Biochemist: What are the two sequences?

Structural biologist: The target is PTS sugar transporter subunit IIA from Planctomycetia, possibly just one domain: MIEIFDFIVPEASYSRLDAGSMEEAIGELVGGLTAAGHVPKASAADVTSAFIRREQLGSTAIGGGYAVPHVKHPAITKLVGAIGYSPDGIDFRALDGELVNMVILLISPPNQPGDHLRALERISRFFRGQTD

The starting binder is a nanobody: QVQLQESGGGLVQAGGSLRLSCTTSGLTSSIAIISWFRQAPGEEREFVGAIIAKNGFTDYADSVKGRFTISRDNAKNTFYLQMNSLKTEDTAVYYCAAAPLGSSYYRGDYGYWGQGTQVTVSS

Predicted starting complex, target first:
Amino acid sequence: MIEIFDFIVPEASYSRLDAGSMEEAIGELVGGLTAAGHVPKASAADVTSAFIRREQLGSTAIGGGYAVPHVKHPAITKLVGAIGYSPDGIDFRALDGELVNMVILLISPPNQPGDHLRALERISRFFRGQTD
Amino acid sequence: QVQLQESGGGLVQAGGSLRLSCTTSGLTSSIAIISWFRQAPGEEREFVGAIIAKNGFTDYADSVKGRFTISRDNAKNTFYLQMNSLKTEDTAVYYCAAAPLGSSYYRGDYGYWGQGTQVTVSS
Repeated sequence: MIEIFDFIVPEASYSRLDAGSMEEAIGELVGGLTAAGHVPKASAADVTSAFIRREQLGSTAIGGGYAVPHVKHPAITKLVGAIGYSPDGIDFRALDGELVNMVILLISPPNQPGDHLRALERISRFFRGQTD
Repeated sequence: QVQLQESGGGLVQAGGSLRLSCTTSGLTSSIAIISWFRQAPGEEREFVGAIIAKNGFTDYADSVKGRFTISRDNAKNTFYLQMNSLKTEDTAVYYCAAAPLGSSYYRGDYGYWGQGTQVTVSS
């Protein structure tokens, strides 16, 4: 069972995002994972594009000020994630119409769908348990 | 684990109403959203509407907005889809689904599904 904190890459996480848009926020977090050696440099642009295409199918921001961009990608051999925050907020087209202050990005190998789902459930439980 | 079961489907005349039920068990704090999807023959499952567990906020596909309403009965662990002013285009198998975090619009984010219930709207 993958724990939420075990797959979050600290070197790519917990920093204030410079981004002003959903696309920039995703790019910044993927860039952090790439710099930390978790996304191959040759794949970074394709990974970023995959996240953006996923968000265009339907926002991962369901309310409460956070978004969980997530994809499965063949360049990834181990489930990893990154967290960034935006005090001013980013428009993720959230279901509640509000801006997003926290972005939790998740990427996993395509052949481990159970691990992917369990990671999302862990993130969900954490944020619902925070009530903030 | 999370289990979902739909009921209440059937044959109805255009302009009529039906209420679908989604009985749930094993719903934990990890589930953030319950949604209804539908699938007409030869088509992909499409989003109908969602209810967010934390705050009860609902949202609907444009094609059903104003005609369909999602509600919840916590005492019975049941979610409802009230369908009014039904059209022949509403004919489909209707599914309820649950997801931890994810899009209310994208079926691929839903990890738990019911078996579906058929709704047929005749002219």

Numbering is sequential along each chain, with no antibody scheme. Structures and binding outcomes alike are predictions, with no measured affinities behind them.

Biochemist: Where does the nanobody sit?

Structural biologist: Across helices and neighbouring loops. The CDR1 backbone hydrogen-bonds to the target's Ser124 and Arg128, while CDR2 covers the target's Ile62, Leu95 and Asp96. CDR3 lays Pro100 and Leu101 on a largely hydrophobic patch, and its Asp109 forms a salt bridge with the target's Arg54. Each variant is compared with the parent, the best design so far.

Biochemist: What do F57S, S104R and Y106G do?

Structural biologist: The variant ranks lower, with no reliable pose. The binder loses Phe57's ring against the target's Leu95 and Asp96, and Tyr106's against the target's Arg54 and Leu57. Ser104 only grazed the target's Ser59. Stripping away aromatic surface probably costs packing.

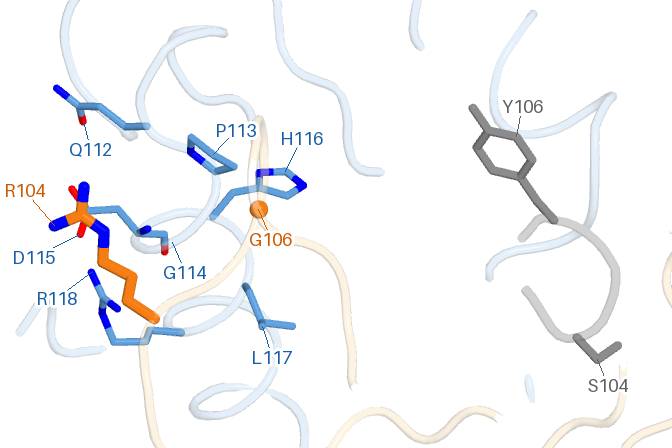
S104R and Y106G on the parent's pose near the target's His116, Leu117 and Arg118, with old side chains gray, new ones orange and target residues blue. In every panel, a dashed line is a polar contact in that particular model; the text counts only contacts that most of the models share.

Biochemist: And L101I with Y105R, in CDR3?

Structural biologist: Predicted affinity is about unchanged, so the parent stays. Ile101 keeps the target's Tyr66, Val68 and Ser124, trading Ile62 and Ile123 for Leu120. Arg105 gives up tyrosine's contacts with the target's Gly58 and Leu95, while the binder's Lys54 gains a hydrogen bond to Thr131. Gains and losses may cancel.

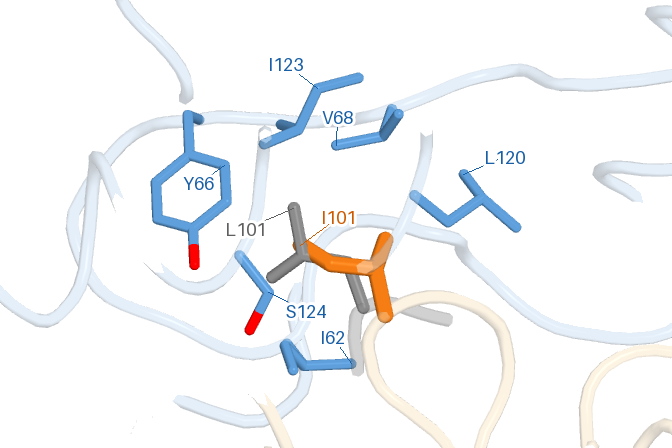
L101I among the target's Tyr66, Val68, Leu120 and Ser124.

Biochemist: What about S29L, A53I and F57L?

Structural biologist: This variant ranks higher and becomes the parent. Ser29 offered a backbone hydrogen bond to the target's Arg128; Leu29 bonds to Ser124 instead and lies against Arg125 and Arg128. Ile53 also leans on Arg128, which alanine hardly reached, and the binder's Leu57 keeps phenylalanine's contacts. Arginine's hydrocarbon stem suits aliphatic neighbours, which may explain the gain, though no swap is isolated.

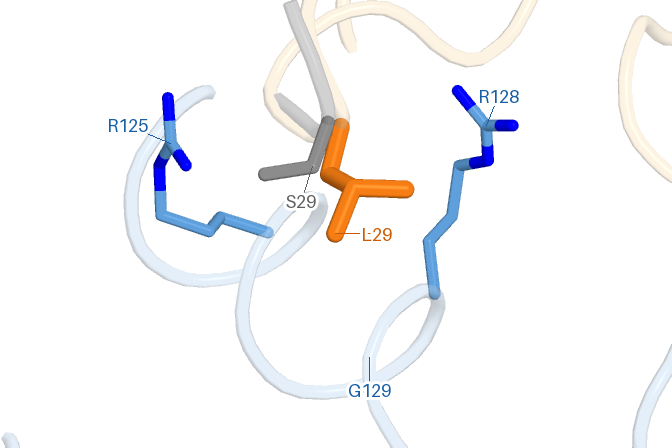
S29L beside the target's Arg125, Arg128 and Gly129.

Biochemist: How do D109Q and G111D fare?

Structural biologist: Predicted affinity decreases sharply, and the binder's placement becomes uncertain. Asp109 paired with the target's Arg54 and hydrogen-bonded to His70, and neutral glutamine cannot form that salt bridge. Asp111 also puts charge where glycine skimmed the target's hydrophobic Leu117. Either could hurt.

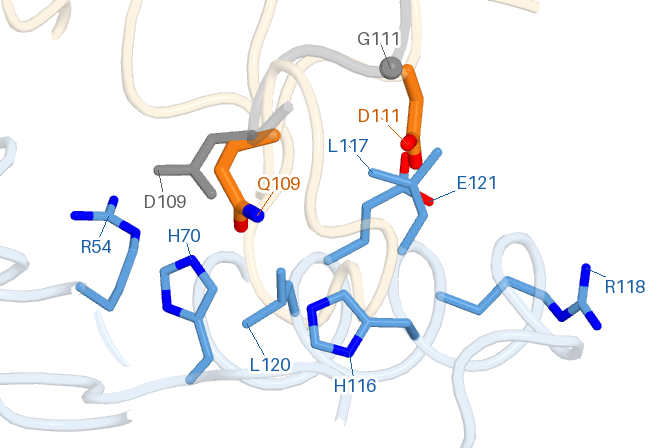
D109Q and G111D on the parent's pose, with the target's Arg54, His70 and Leu117.

Biochemist: Suppose we take S30K and K54D.

Structural biologist: That ranks far worse, without a trustworthy pose. Ser30 sat against the target's Glu121, its backbone bonded to Ser124, and lysine may be too long there. The binder's Lys54 lightly touched Phe127, Arg128 and Gln130 at a helix end, where exposed carbonyls could disfavor aspartate.

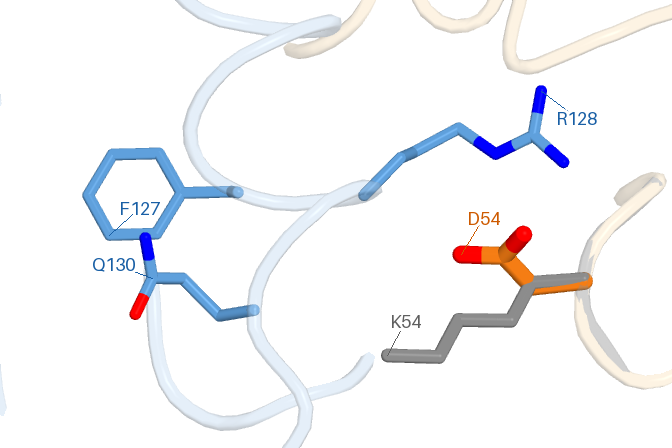
K54D on the parent's pose, near the target's Phe127, Arg128 and Gln130.

Biochemist: What happens with L29W and P100L?

Structural biologist: The variant ranks much lower and has no dependable placement. Leu29 fitted against the target's Arg125 and Arg128, and Pro100 against Leu117, Leu120 and Glu121. Tryptophan may crowd the helix, while losing proline could loosen CDR3.

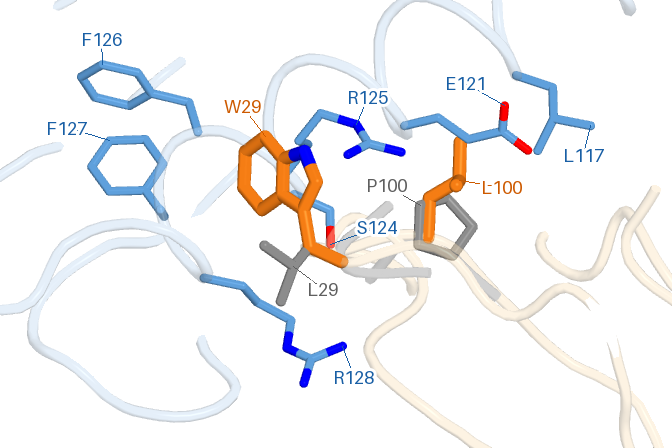
L29W and P100L on the parent's pose, along the target's Leu117, Glu121, Arg125 and Arg128.

Biochemist: And A32P with L57T?

Structural biologist: A large decrease in predicted affinity, with the pose unresolved. Ala32 only brushed the target's Ile62, Ser124 and Arg128, but proline could distort CDR1's hydrogen-bonding backbone. Threonine offers less nonpolar surface than leucine did to the target's Leu95.

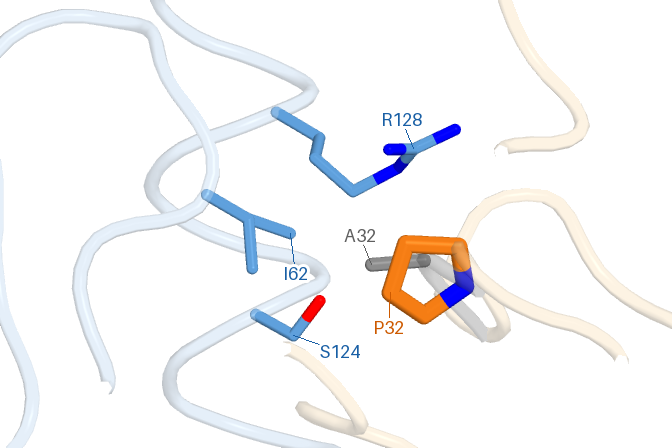
A32P near the target's Ile62, Ser124 and Arg128.

Biochemist: How about T28I, L101I and G102I?

Structural biologist: Together they rank far lower, and no clear pose emerges. Isoleucine removes the hydroxyl of Thr28, which hydrogen-bonded to the target's Arg125, and adds bulk where Gly102 ran close to Arg54, Ser59, Thr60 and Ile62. Since L101I was tolerated earlier, I suspect those other swaps more.

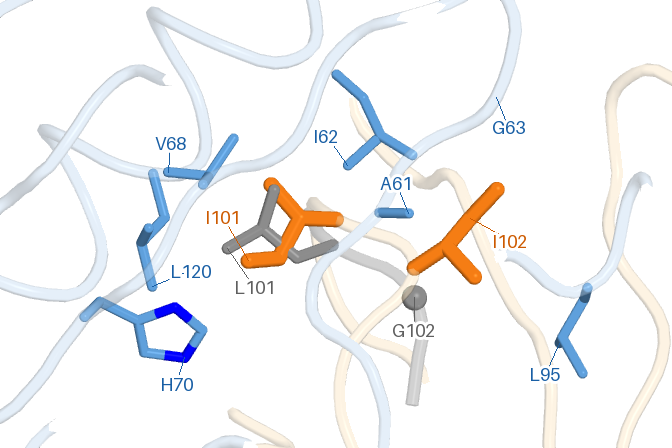
L101I and G102I amid the target's Ile62, Val68, His70 and Leu120.

Biochemist: What comes of Y105L and Y112D?

Structural biologist: Predicted affinity decreases steeply, leaving the docking uncertain. In this parent Tyr105 makes only glancing contact with the target's Leu57, whereas Tyr112 rests on Leu117 and hydrogen-bonds to Glu121. Aspartate would lose that packing and face a like charge, making it the likelier cause.

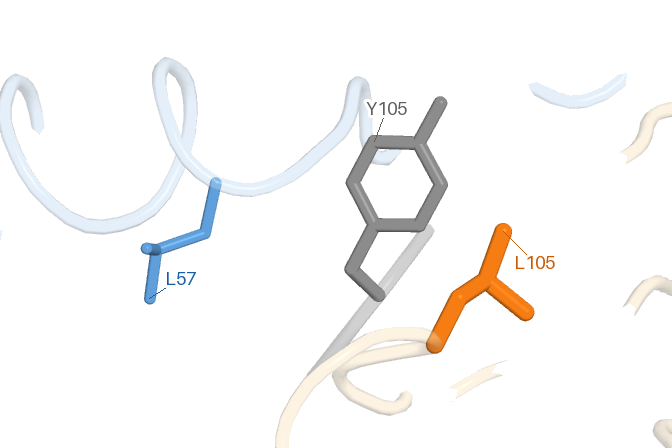
Y105L on the parent's pose, beside the target's Leu57.

Biochemist: And L57P, L101P and G102F?

Structural biologist: The combination ranks much worse, with no credible pose. The binder loses leucines that touched the target's Leu95 and Asp96 from CDR2, and Val68 and Leu120 from CDR3. Prolines may bend both loops, and phenylalanine may not fit glycine's space.

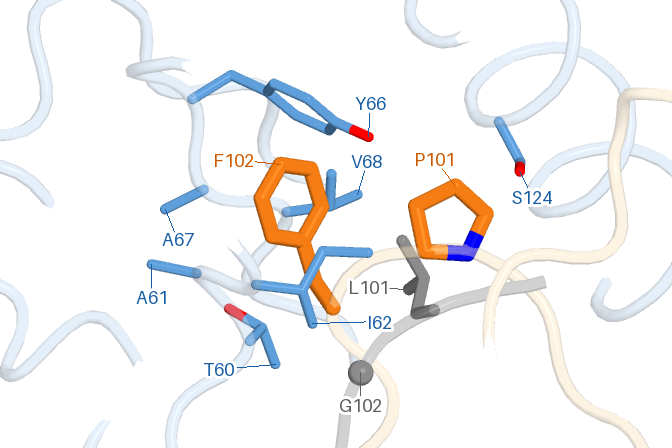
G102F and L101P on the parent's pose, near the target's Ile62, Tyr66 and Val68.

Biochemist: What about L29S with L101P?

Structural biologist: It ranks far below the parent, and its placement is unreliable. Serine gives up leucine's packing against the target's Arg125 and Arg128, but the starting design docked with Ser29. That points toward Pro101, which removes a backbone NH and shortens the side chain facing the target's Val68 and Leu120.

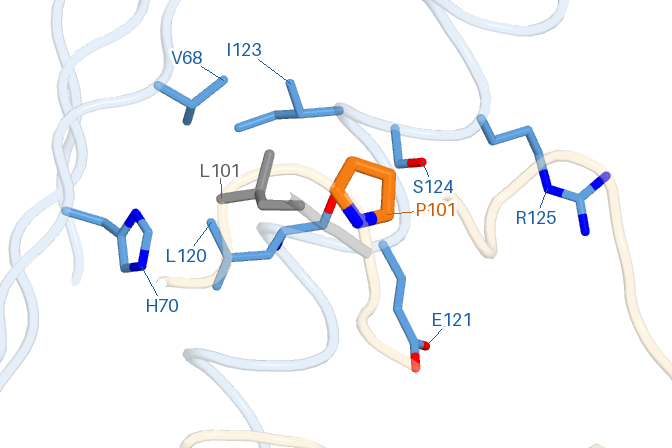
L101P on the parent's pose, with the target's Val68, Leu120 and Ile123.

Biochemist: How does N55V with P100A do?

Structural biologist: Predicted affinity decreases, and the pose is in doubt. Asn55 had no consistent target contact, so contacts cannot explain its part. Alanine is smaller and more flexible than Pro100, and may cover the target's Leu117 and Leu120 less well.

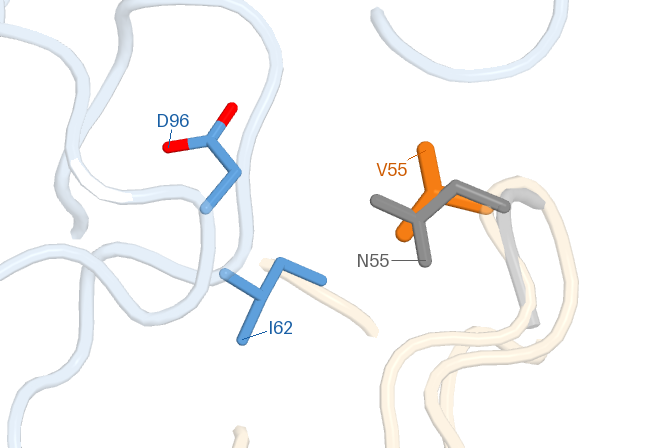
N55V on the parent's pose, with the target's Ile62 and Asp96.

Biochemist: And L57N with P100I?

Structural biologist: This pair ranks far worse and yields no convincing pose. Asparagine puts a polar group beside the target's Leu95. Isoleucine keeps position 100 hydrophobic, so proline's ring shape may be what suits the target's Leu117 and Leu120, though proline is never replaced alone.

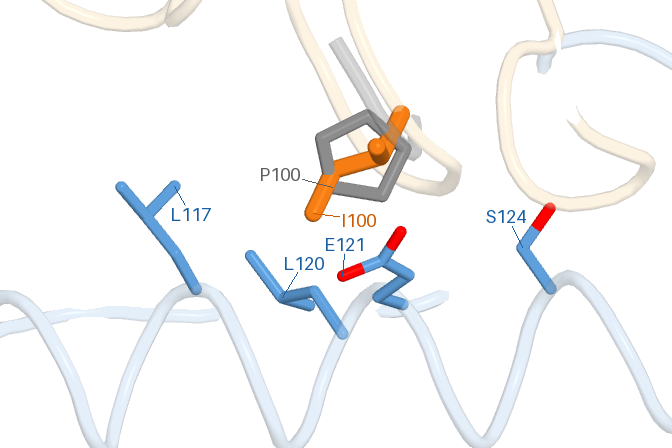
P100I against the target's Leu117, Leu120, Glu121 and Ser124.

Biochemist: What do T28D and L101T give?

Structural biologist: Predicted affinity increases greatly, and this becomes the parent. Asp28 turns threonine's hydrogen bond with the target's Arg125 into a salt bridge, keeping the backbone bond to Arg128. Thr101 leaves leucine's partners, Val68 and Leu120, to hydrogen-bond with the target's Tyr66 and nestle against Ile123 and Ser124.

The binder's Gly102 also gains backbone hydrogen bonds to Arg54 and His70, and Tyr105 meets Leu95, although Pro100 loses its backbone bond to Ser124. Charge pairing and a reseated CDR3 may both contribute.

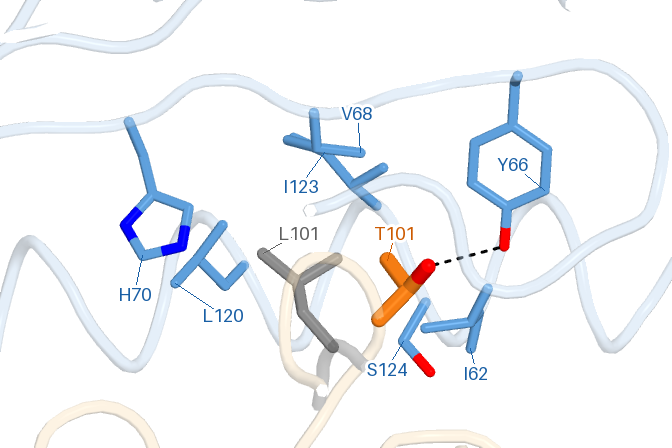
L101T among the target's Tyr66, Val68, Ile123 and Ser124.

Biochemist: What about L29E, I53V and S103G?

Structural biologist: The variant ranks much lower, lacking a reliable pose. Glutamate might pair with the target's Arg125 or Arg128, but sacrifices leucine's nonpolar cover. Valine shortens the binder's reach to Arg128, and replacing Ser103, itself scarcely in contact, could make CDR3 floppier.

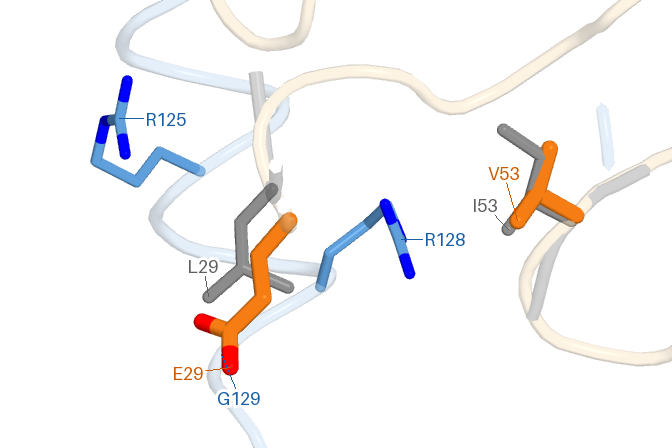
L29E and I53V on the parent's pose, by the target's Arg125, Arg128 and Gly129.

Biochemist: And S30H, I31R and I53V?

Structural biologist: Predicted affinity decreases heavily, with no settled placement. Ser30 and Ile31 made backbone hydrogen bonds to the target's Ser124 and Arg128. Larger side chains could displace them, and Arg31 brings positive charge toward the target's arginines. Valine again trims the contact with Arg128.

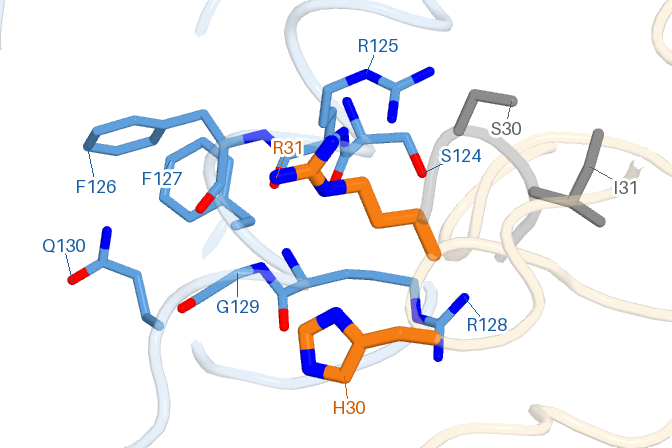
I31R and S30H on the parent's pose, along the target's Ser124, Arg125 and Arg128.

Biochemist: How do I53V, L57F and Y106F fare?

Structural biologist: They rank far worse, and the binder is modelled in a different pose. Val53 loses the target's Arg128. Phe57 moves from the target's Asp96 to Ser13, Tyr14, Ser15, Ile83 and Tyr85, and Phe106 leaves the target's Arg54 and Leu57 for Leu79. Phe57 suited the original site in the starting design, and the contacts don't explain this move.

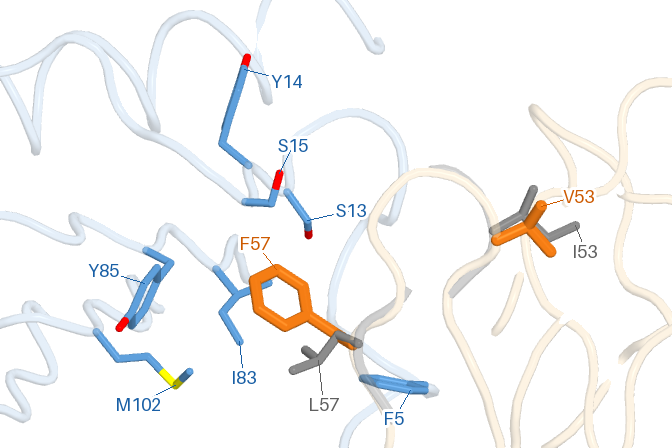
L57F and I53V, with the parent laid onto the new pose, near the target's Tyr14, Ile83 and Tyr85.

Biochemist: And L29I, A32G and I52V?

Structural biologist: The ranking is much lower, and the pose uncertain. Isoleucine branches nearer the backbone than Leu29, possibly disturbing its hydrogen bonds to the target's Ser124 and Arg125. Glycine may loosen CDR1, and valine offers less than Ile52 did to the target's Ile62 and Leu95.

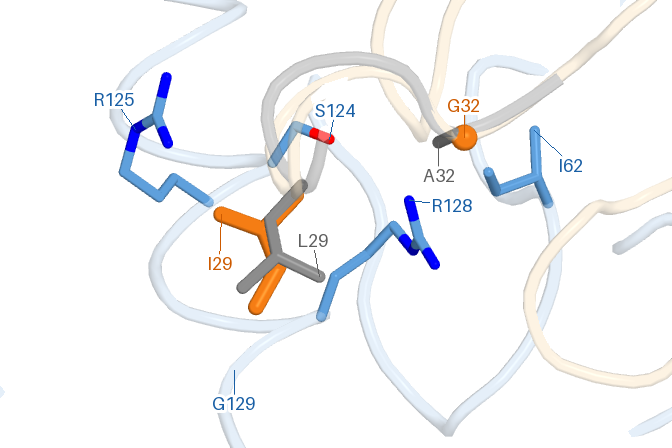
L29I and A32G on the parent's pose, near the target's Ile62, Arg125 and Arg128.

Biochemist: Which design is best overall?

Structural biologist: The one carrying T28D, S29L, A53I, F57L and L101T. It ranks far higher than the start, with a moderately confident predicted interface: QVQLQESGGGLVQAGGSLRLSCTTSGLDLSIAIISWFRQAPGEEREFVGAIIIKNGLTDYADSVKGRFTISRDNAKNTFYLQMNSLKTEDTAVYYCAAAPTGSSYYRGDYGYWGQGTQVTVSS

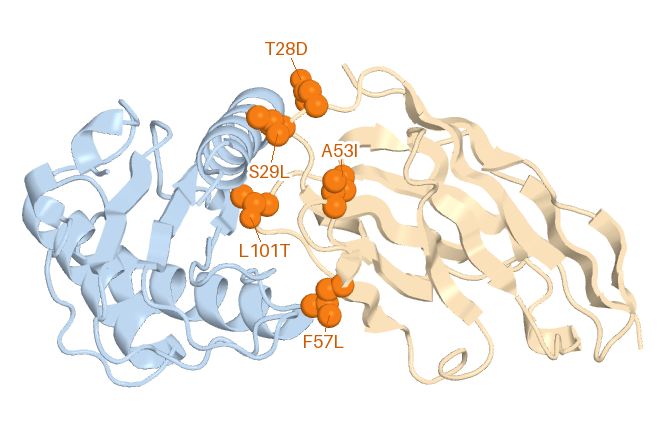
The final complex, target pale blue and binder pale orange, with side chains that differ from the start as orange spheres.

Biochemist: So what does this target want?

Structural biologist: The predictions favor an acid at binder position 28 for the target's Arg125, and another at 109 for Arg54. They favor leucine at 29 and isoleucine at 53 against the Arg128 stem, with CDR1's backbone free to hydrogen-bond along that helix. Nonpolar residues at 52 and 57 suit the target's Ile62, Leu95 and Asp96 region.

In CDR3, they favor Pro100 over the target's Leu117 and Leu120, a small polar Thr101 for Tyr66, and Gly102 with its backbone reaching Arg54 and His70. Tyrosines at 106 and 112 cover the target's Arg54 and Glu121.

They disfavor new prolines at 32, 57 or 101, bulk at 30 or 102, polar residues at 57, shortening Ile53, and acids at 54, 111 or 112. Every variant combines swaps, so each single-position preference remains an inference.